The site on this Clostridium protein, a DUF4314 domain-containing protein, poses a mixed chemical problem. A proline-rich loop and exposed tryptophan, methionine and valine side chains offer nonpolar surface, but they lie among arginines, carboxylates and glycine-rich loops whose main chain is open to hydrogen bonding. An antibody Fv has to cover the nonpolar patches without leaving the polar groups stranded.

The target sequence is: MGKSMREQVEQARREFPPGTRIRLIRMVPPEPQPVEPGTMGTVRSVDGGANVWVNWDNGRSGIAVIYGVDEFVKIEEEKE

The starting Fv is: VH: QVQLVQSGAEVKKPGASVKVSCKASGYSFTDQIIHWVRQAPGQGLEYMGWILARNGRANYAQKFQGRVTMTRDTSISTVYMEVRRLRSDDTAVYYCATGRVPPAVWGQGTLVTVSS VL: DIVMTQSPSSLSASVGDRVTITCRASQNVDINLHWYQHEPGKAPKLLIYAANNLYGGVTSRFSGSGSGTDFTLTISTLQPEDFATYYCLQGYGFPATFGGGTKVDIK

Predicted complex (target, then binder):
């Protein structure tokens, strides 16, 4: 039996609290106007669907990454 | 371009099960999330859940938990959605759709009619 | 579940009119709000994603605005092909939920 959505959300929130720095590796499901691989951003929140909303360093908004689906990594460097 | 093609219409009796297929082409199947949405006659759209094609992990709306199972067969780029213990209020057009946030490309729909 | 209240439930308008449809969420959905057009016998068509982003290939007559709980879809100059039912969808919570729909009739 796989994890419940509640468990997935709780795990994502522990791993990606607001302020976490990330780097995008790949947006897995297709997106017509994707954020470019390698782009860094700062987590703003994790919603109840396990979507990780990000303030991208390139100024893009309106694009979340999906916990357990998209490929992205936490980075330990702080924004300048 | 992704295209989603669904299996044909079904007529079922209460208590039976139905398994609707959704075949993807045009993109790598394992990169996709497949969502399922239904529309009962005269009603609006109702979200059912999603399955990740890469590993088969699925998430179901609470209303459908325990009666709906989503599976996939990567060798034929196909997702299945099964509804068990059918009731007359499960009569609907069932859609599969893919896209990250939100679903963007939709199958043509599959009418499932449940009548005694 | 997050409830999406869509208004009006139906409207009639003339070709050339500006049409405005609203959705209100029962709780904050940030910008995770999307708009679909649905014609009978066809699959739904994504118009606007993440509140105000026009999906590729969709005519610029459609636009979206709002954040948080209040959202608007605007059709700037209604055309005969815009006769359809329009739905908002929030994806912020799980499950995602649709509004009740707005049927647009052209007169």

Structures and binding changes alike come from a prediction model's assessment of each variant's interface, and none is measured. Numbering runs sequentially along each chain and follows no antibody convention. Each variant is compared with the parent sequence, meaning the best design up to that point.

The first variant swaps VL Gly91 to Val in CDR-L3, and it is predicted to be harmful. The glycine only grazes target Asp47 and Asn51, and valine gets no closer, while across the interface VH Asn59 loses its hydrogen bond to target Gln8. A branched side chain may fit poorly in this stretch of loop, though the contacts do not establish that.

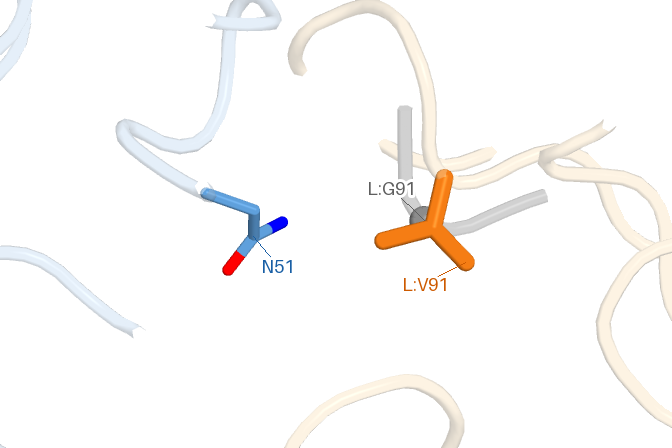
VL Gly91 to Val beside target Asn51, with the old side chain in gray, the new one in orange and target residues in blue. These views use one predicted model apiece and draw its polar contacts as dashes; the discussion ignores those that don't recur across predictions.

VH Arg54 to Asp, in CDR-H2, underperforms in silico. The arginine sits close to target Arg26, so reversing its charge looks sensible on paper, but the aspartate finds no stable partner. VL Tyr49 gains a hydrogen bond to target Arg60, while VH Ile33 leaves target Pro29 and the bond from VH Asn59 to Gln8 goes. Removing a like-charge neighbour is apparently not enough.

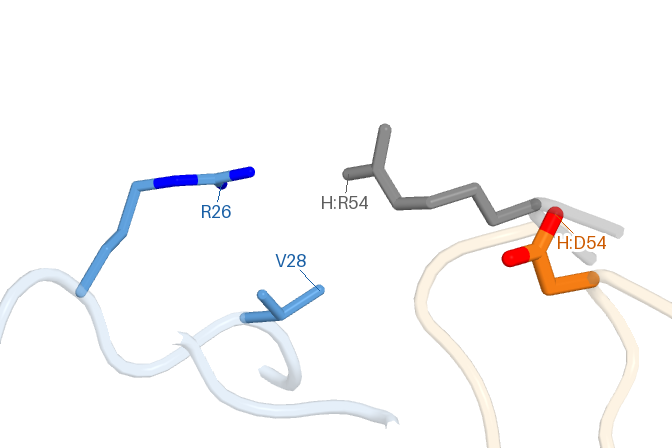
VH Arg54 to Asp, with target Arg26 and Val28.

In CDR-H3, the swap of VH Arg100 to Gly is predicted to be severely damaging. In the parent sequence this arginine lies against target Met27, Pro29 and Glu31, hydrogen bonds to the main chain of Ala64 and forms a salt bridge with Asp70. Glycine can supply none of that side-chain chemistry, and the model no longer places the Fv with confidence.

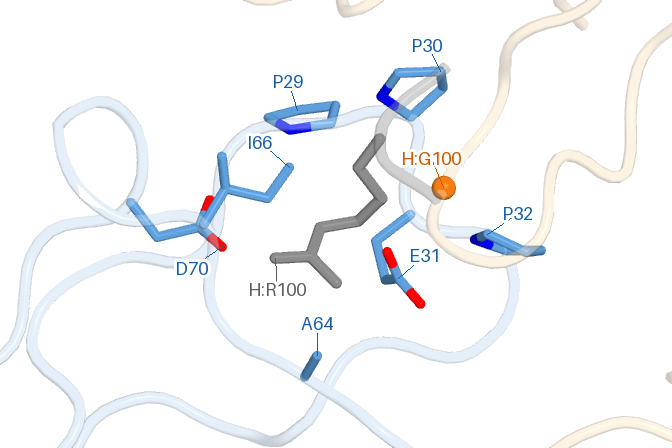
VH Arg100 to Gly, with the target's Pro29 to Pro32 stretch, Ala64, Ile66 and Asp70.

VH Arg54 to Trp is predicted to be harmful. The indole removes the charge near target Arg26 and settles on Val69, and VL Asp30 picks up a hydrogen bond to target Ser45. However, VH Leu52 loses its own hold on Val69, VH Asp31 leaves Val28 and VH Ile33 leaves Pro29. The new packing seems to come at the expense of packing that was already there.

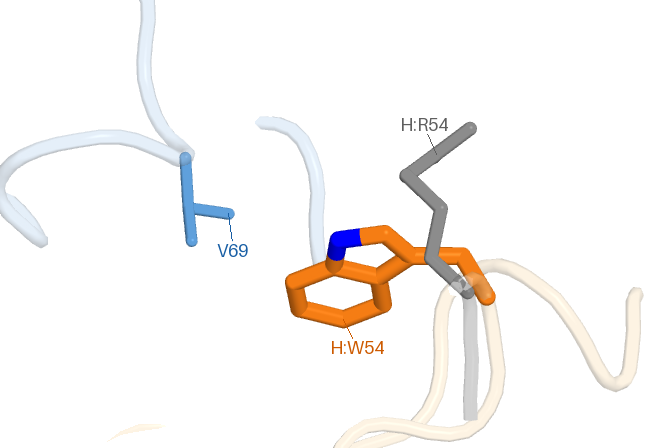
VH Arg54 to Trp with target Val69, the old binder laid onto the new pose.

The next variant, VH Asp31 to Tyr in CDR-H1, underperforms in silico. The aspartate pairs with target Arg26 and rests on Val28, and tyrosine keeps only the Val28 contact. VH Ile33 also comes off Pro29. VH Arg54 shifts away from Arg26 and bonds to the main chain of target Gly68, and VL Tyr49 bonds to Arg60, but these gains do not appear to cover the lost salt bridge.

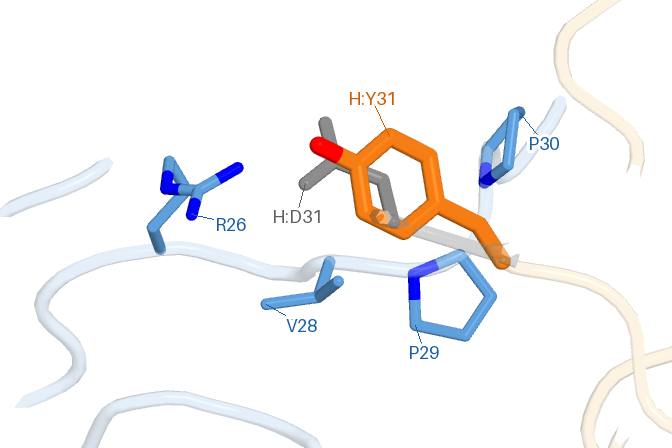
VH Asp31 to Tyr, with target Arg26, Val28, Pro29 and Pro30.

With VH Arg100 to Tyr, the predicted effect is very damaging. No reliable pose emerges, so there are no new contacts to read. Tyrosine has bulk and a hydrogen-bond donor but no positive charge for target Asp70, which suggests that filling the space does not replace the arginine.

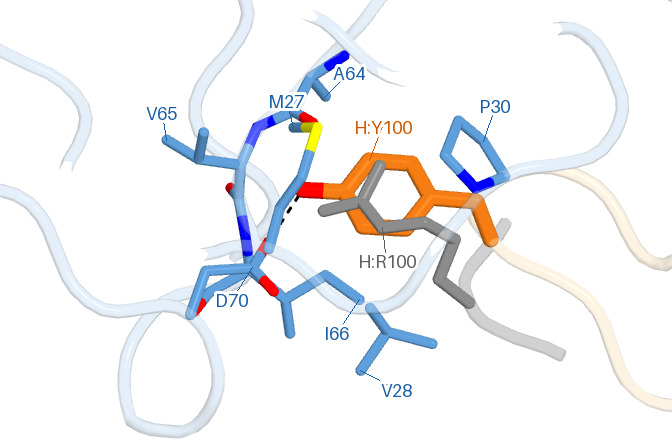
VH Arg100 to Tyr, with target residues including Met27, Pro30, Ala64, Ile66 and Asp70.

VH Arg57 to Gln together with VL Phe94 to Gly is predicted to be tolerated, with no real change. In CDR-H2, the arginine only brushes target Gln8, Tyr67 and Gly68, whereas glutamine hydrogen bonds to Gln8. In CDR-L3, losing the phenyl ring gives up packing on target Met5 and leaves a faint contact with Gly48. VH Ile33 slips off Pro29, and VH Arg54 moves away from Arg26. The swaps may offset each other, or both may matter little.

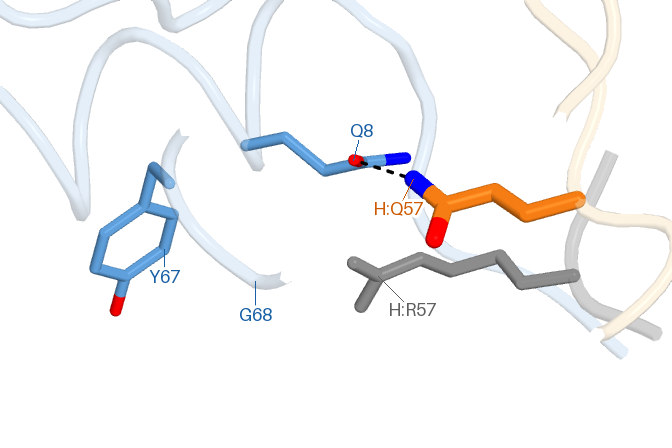
VH Arg57 to Gln, with target Gln8, Tyr67 and Gly68.

Pairing VH Arg100 to Ile with VL Ile31 to Leu underperforms badly in silico. The complex cannot be modelled with confidence. The CDR-L1 swap is conservative, although it alters a side chain that rests on target Trp53. The likelier cause is the loss of the arginine's bonds to target Ala64 and Asp70, given the single swaps at that position, but this variant cannot separate the two.

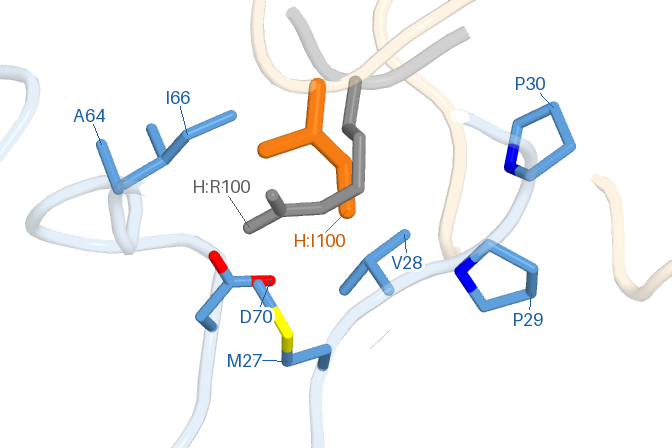
VH Arg100 to Ile, with target residues including Met27, Pro29, Ala64, Ile66 and Asp70.

VL Ala50 to Gly, combined with VL Gly91 to Asn, is predicted to be severely harmful. The first swap strips CDR-L2 of a methyl group that lies against target Gly62. The second adds a side chain near target Asp47 and Asn51, where valine also fared poorly. With the pose now uncertain, neither swap can be singled out.

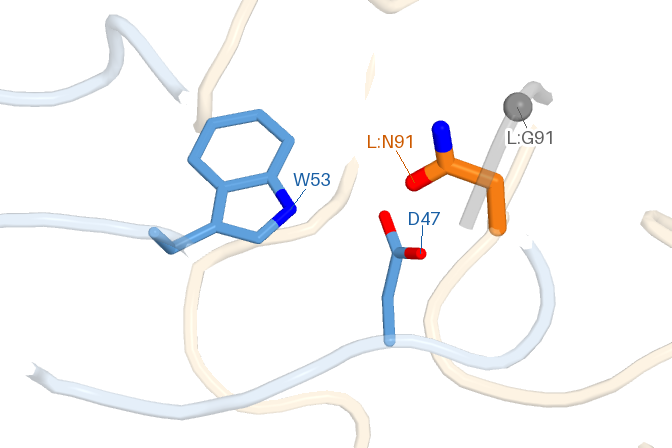
VL Gly91 to Asn, with target Asp47 and Trp53.

For VH Asp31 to Gly, the prediction is damaging. The salt bridge to target Arg26 disappears, and glycine merely skims Val28 and Pro29. VH Ile33 loses Pro29 and VL Ile31 loses Trp53, while VH Arg54 leaves the vicinity of Arg26 and VH Arg57 gains a bond to the main chain of target Lys3. Since both a large and a minimal replacement fall short, the missing carboxylate is a better explanation than size.

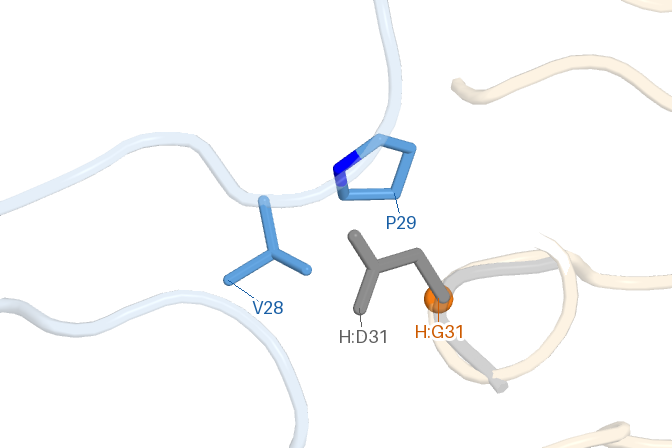
VH Asp31 to Gly with target Val28 and Pro29, the old binder laid onto the new pose.

VL Phe94 to Tyr is predicted to be harmless, leaving the design about level. The ring stays on target Met5 and now also covers Gly48. VL Gly91 gains a main-chain hydrogen bond with Gly48, and VL Tyr49 bonds to target Arg60. The extra contacts bring no clear computed benefit, and the parent sequence keeps its phenylalanine.

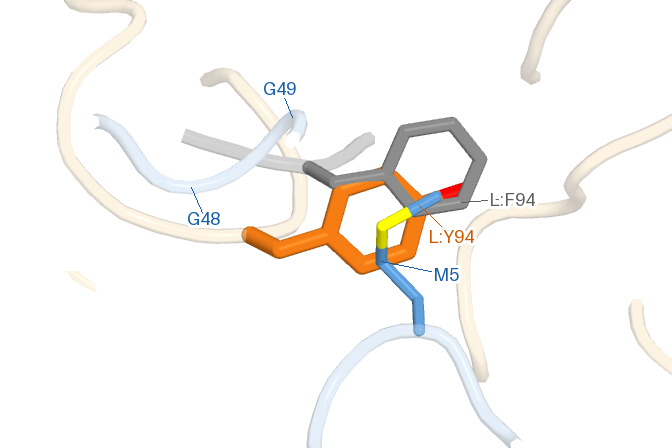
VL Phe94 to Tyr, with target Met5, Gly48 and Gly49.

VH Asp31 to Trp underperforms in silico. Tryptophan lies against both target Arg26 and Val28, but the salt bridge is gone, as is the bond from VH Asn59 to target Gln8. Along with tyrosine and glycine, this suggests that Arg26 is better met by an opposite charge than by packing.

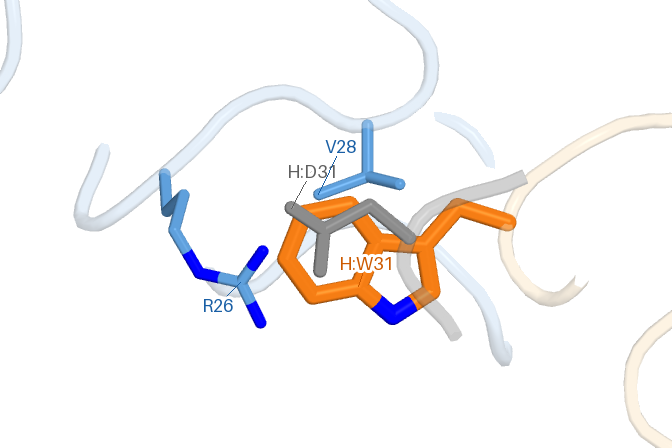
VH Asp31 to Trp, with target Arg26 and Val28.

The swap of VH Arg57 to Asn is predicted to be advantageous. The arginine had only glancing contact with target Gln8, Tyr67 and Gly68, and asparagine has no persistent contact at all, so the contacts do not explain the gain. Shedding a long, flexible side chain with little to do may help, though the glutamine here, tried only alongside another swap, gave no net gain. This variant becomes the parent sequence.

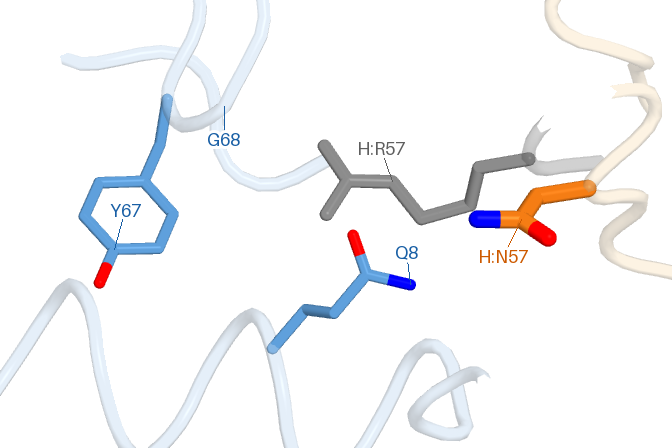
VH Arg57 to Asn, with target Gln8, Tyr67 and Gly68.

On that background, VH Tyr27 to Leu with VL Asp30 to His is predicted to be highly damaging. The CDR-H1 tyrosine had rested on target Pro30, a typical pairing of aromatic ring and proline, and the CDR-L1 aspartate had formed a salt bridge with target Arg44. No dependable pose survives the two swaps, and either or both could be responsible.

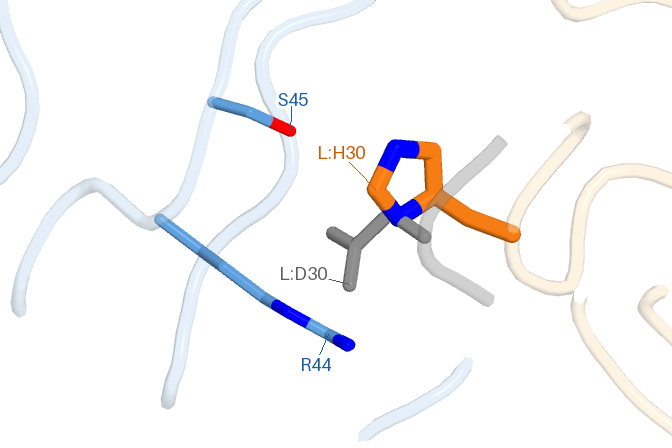
VL Asp30 to His, with target Arg44 and Ser45.

VL Tyr49 to Val with VL Gly93 to Phe outperforms the parent sequence in silico by a wide margin. In the current parent, the framework tyrosine lies on target Ile63, whereas the smaller valine sits against Trp53 and Gly62. VL His34 also reaches Trp53, VL Ile31 meets Arg44 and VH Tyr27 gains Pro29, although VL Ala50 gives up Gly62 and VH Leu52 gives up Val69. The new CDR-L3 phenylalanine only grazes target Gly48, as the glycine did. The pattern suggests that VL reseats around Trp53, but an indirect effect of the phenylalanine is possible, so the credit belongs to the pair. Both swaps are carried forward.

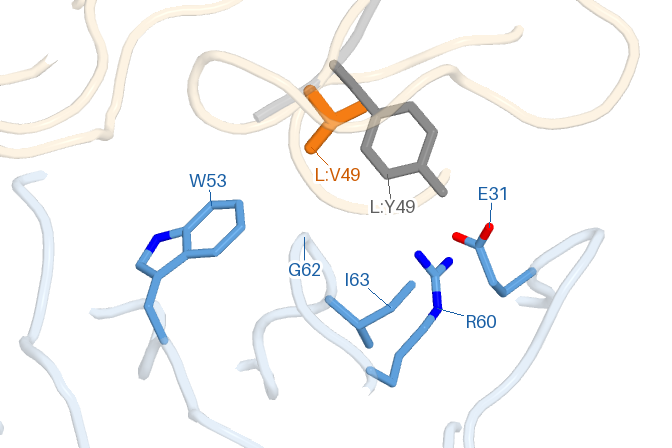
VL Tyr49 to Val, with target Glu31, Trp53, Arg60, Gly62 and Ile63.

VH Trp50 to Arg, at the start of CDR-H2, is predicted to be helpful. Arginine keeps the tryptophan's packing on target Met5 and adds a hydrogen bond to the main chain of Gly49. VH Asp31 regains its salt bridge with Arg26, which had lapsed in the intervening models. VH Asn59 moves its main-chain partner from Met5 to Lys3, VH Arg100 trades packing on Pro29 for a bond to the Val28 main chain, and VL Asn32 leaves Trp53. A long side chain with a polar tip plausibly suits a spot where a methionine adjoins exposed backbone. The swap is kept.

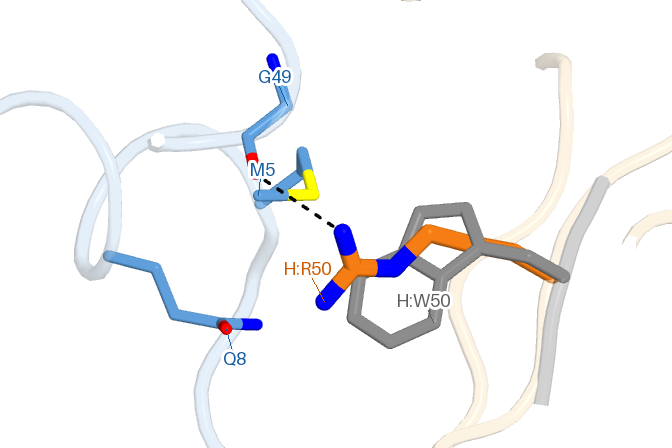
VH Trp50 to Arg, with target Met5, Gln8 and Gly49.

That variant is the best design overall, combining VH Trp50 to Arg, VH Arg57 to Asn, VL Tyr49 to Val and VL Gly93 to Phe. It far outperforms the starting Fv in silico, and its interface is modelled with confidence.

The final sequence is: VH: QVQLVQSGAEVKKPGASVKVSCKASGYSFTDQIIHWVRQAPGQGLEYMGRILARNGNANYAQKFQGRVTMTRDTSISTVYMEVRRLRSDDTAVYYCATGRVPPAVWGQGTLVTVSS VL: DIVMTQSPSSLSASVGDRVTITCRASQNVDINLHWYQHEPGKAPKLLIVAANNLYGGVTSRFSGSGSGTDFTLTISTLQPEDFATYYCLQGYFFPATFGGGTKVDIK

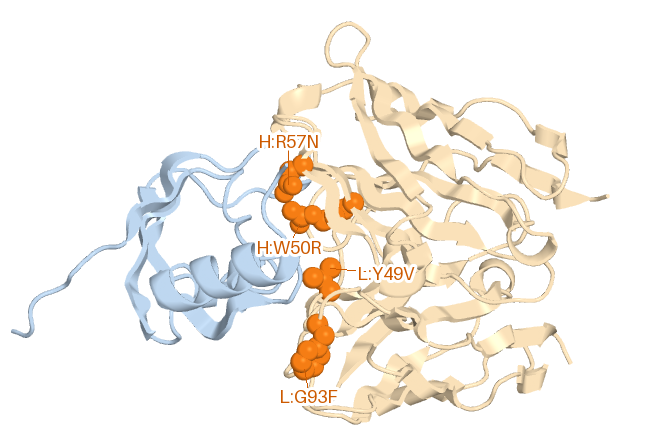
The whole final complex, with the target in pale blue, the binder in pale orange and the side chains that differ from the start as orange spheres.

Above all, the predictions favor an arginine at VH position 100, lying along the target's proline-rich loop and Ile66, bonding to main chain and pairing with Asp70. They favor a carboxylate at VH 31 facing target Arg26. The VL Asp30 salt bridge to Arg44 and the VH Tyr27 ring on Pro29 and Pro30 also look worth keeping, although they were only tested together. Around target Trp53, the best model uses compact side chains, including VL Val49, VL Ala50 and VH Val101, with VL Phe93 accompanying the first of these. Near the target's N-terminus, the predictions prefer an arginine at VH 50 that covers Met5 and reaches Gly49, and an asparagine at VH 57, which in the final model touches Gly2 and bonds to the Lys3 main chain. VL 94 appears more permissive.

The predictions argue against trading the charges at VH 100 and VH 31 for bulk or for glycine, and against adding a side chain at VL Gly91, whose main chain ends up bonded to target Gly48. They also argue against replacing VH Arg54 merely because it starts near another arginine, since in the final model it hydrogen bonds to the main chain of target Gly68.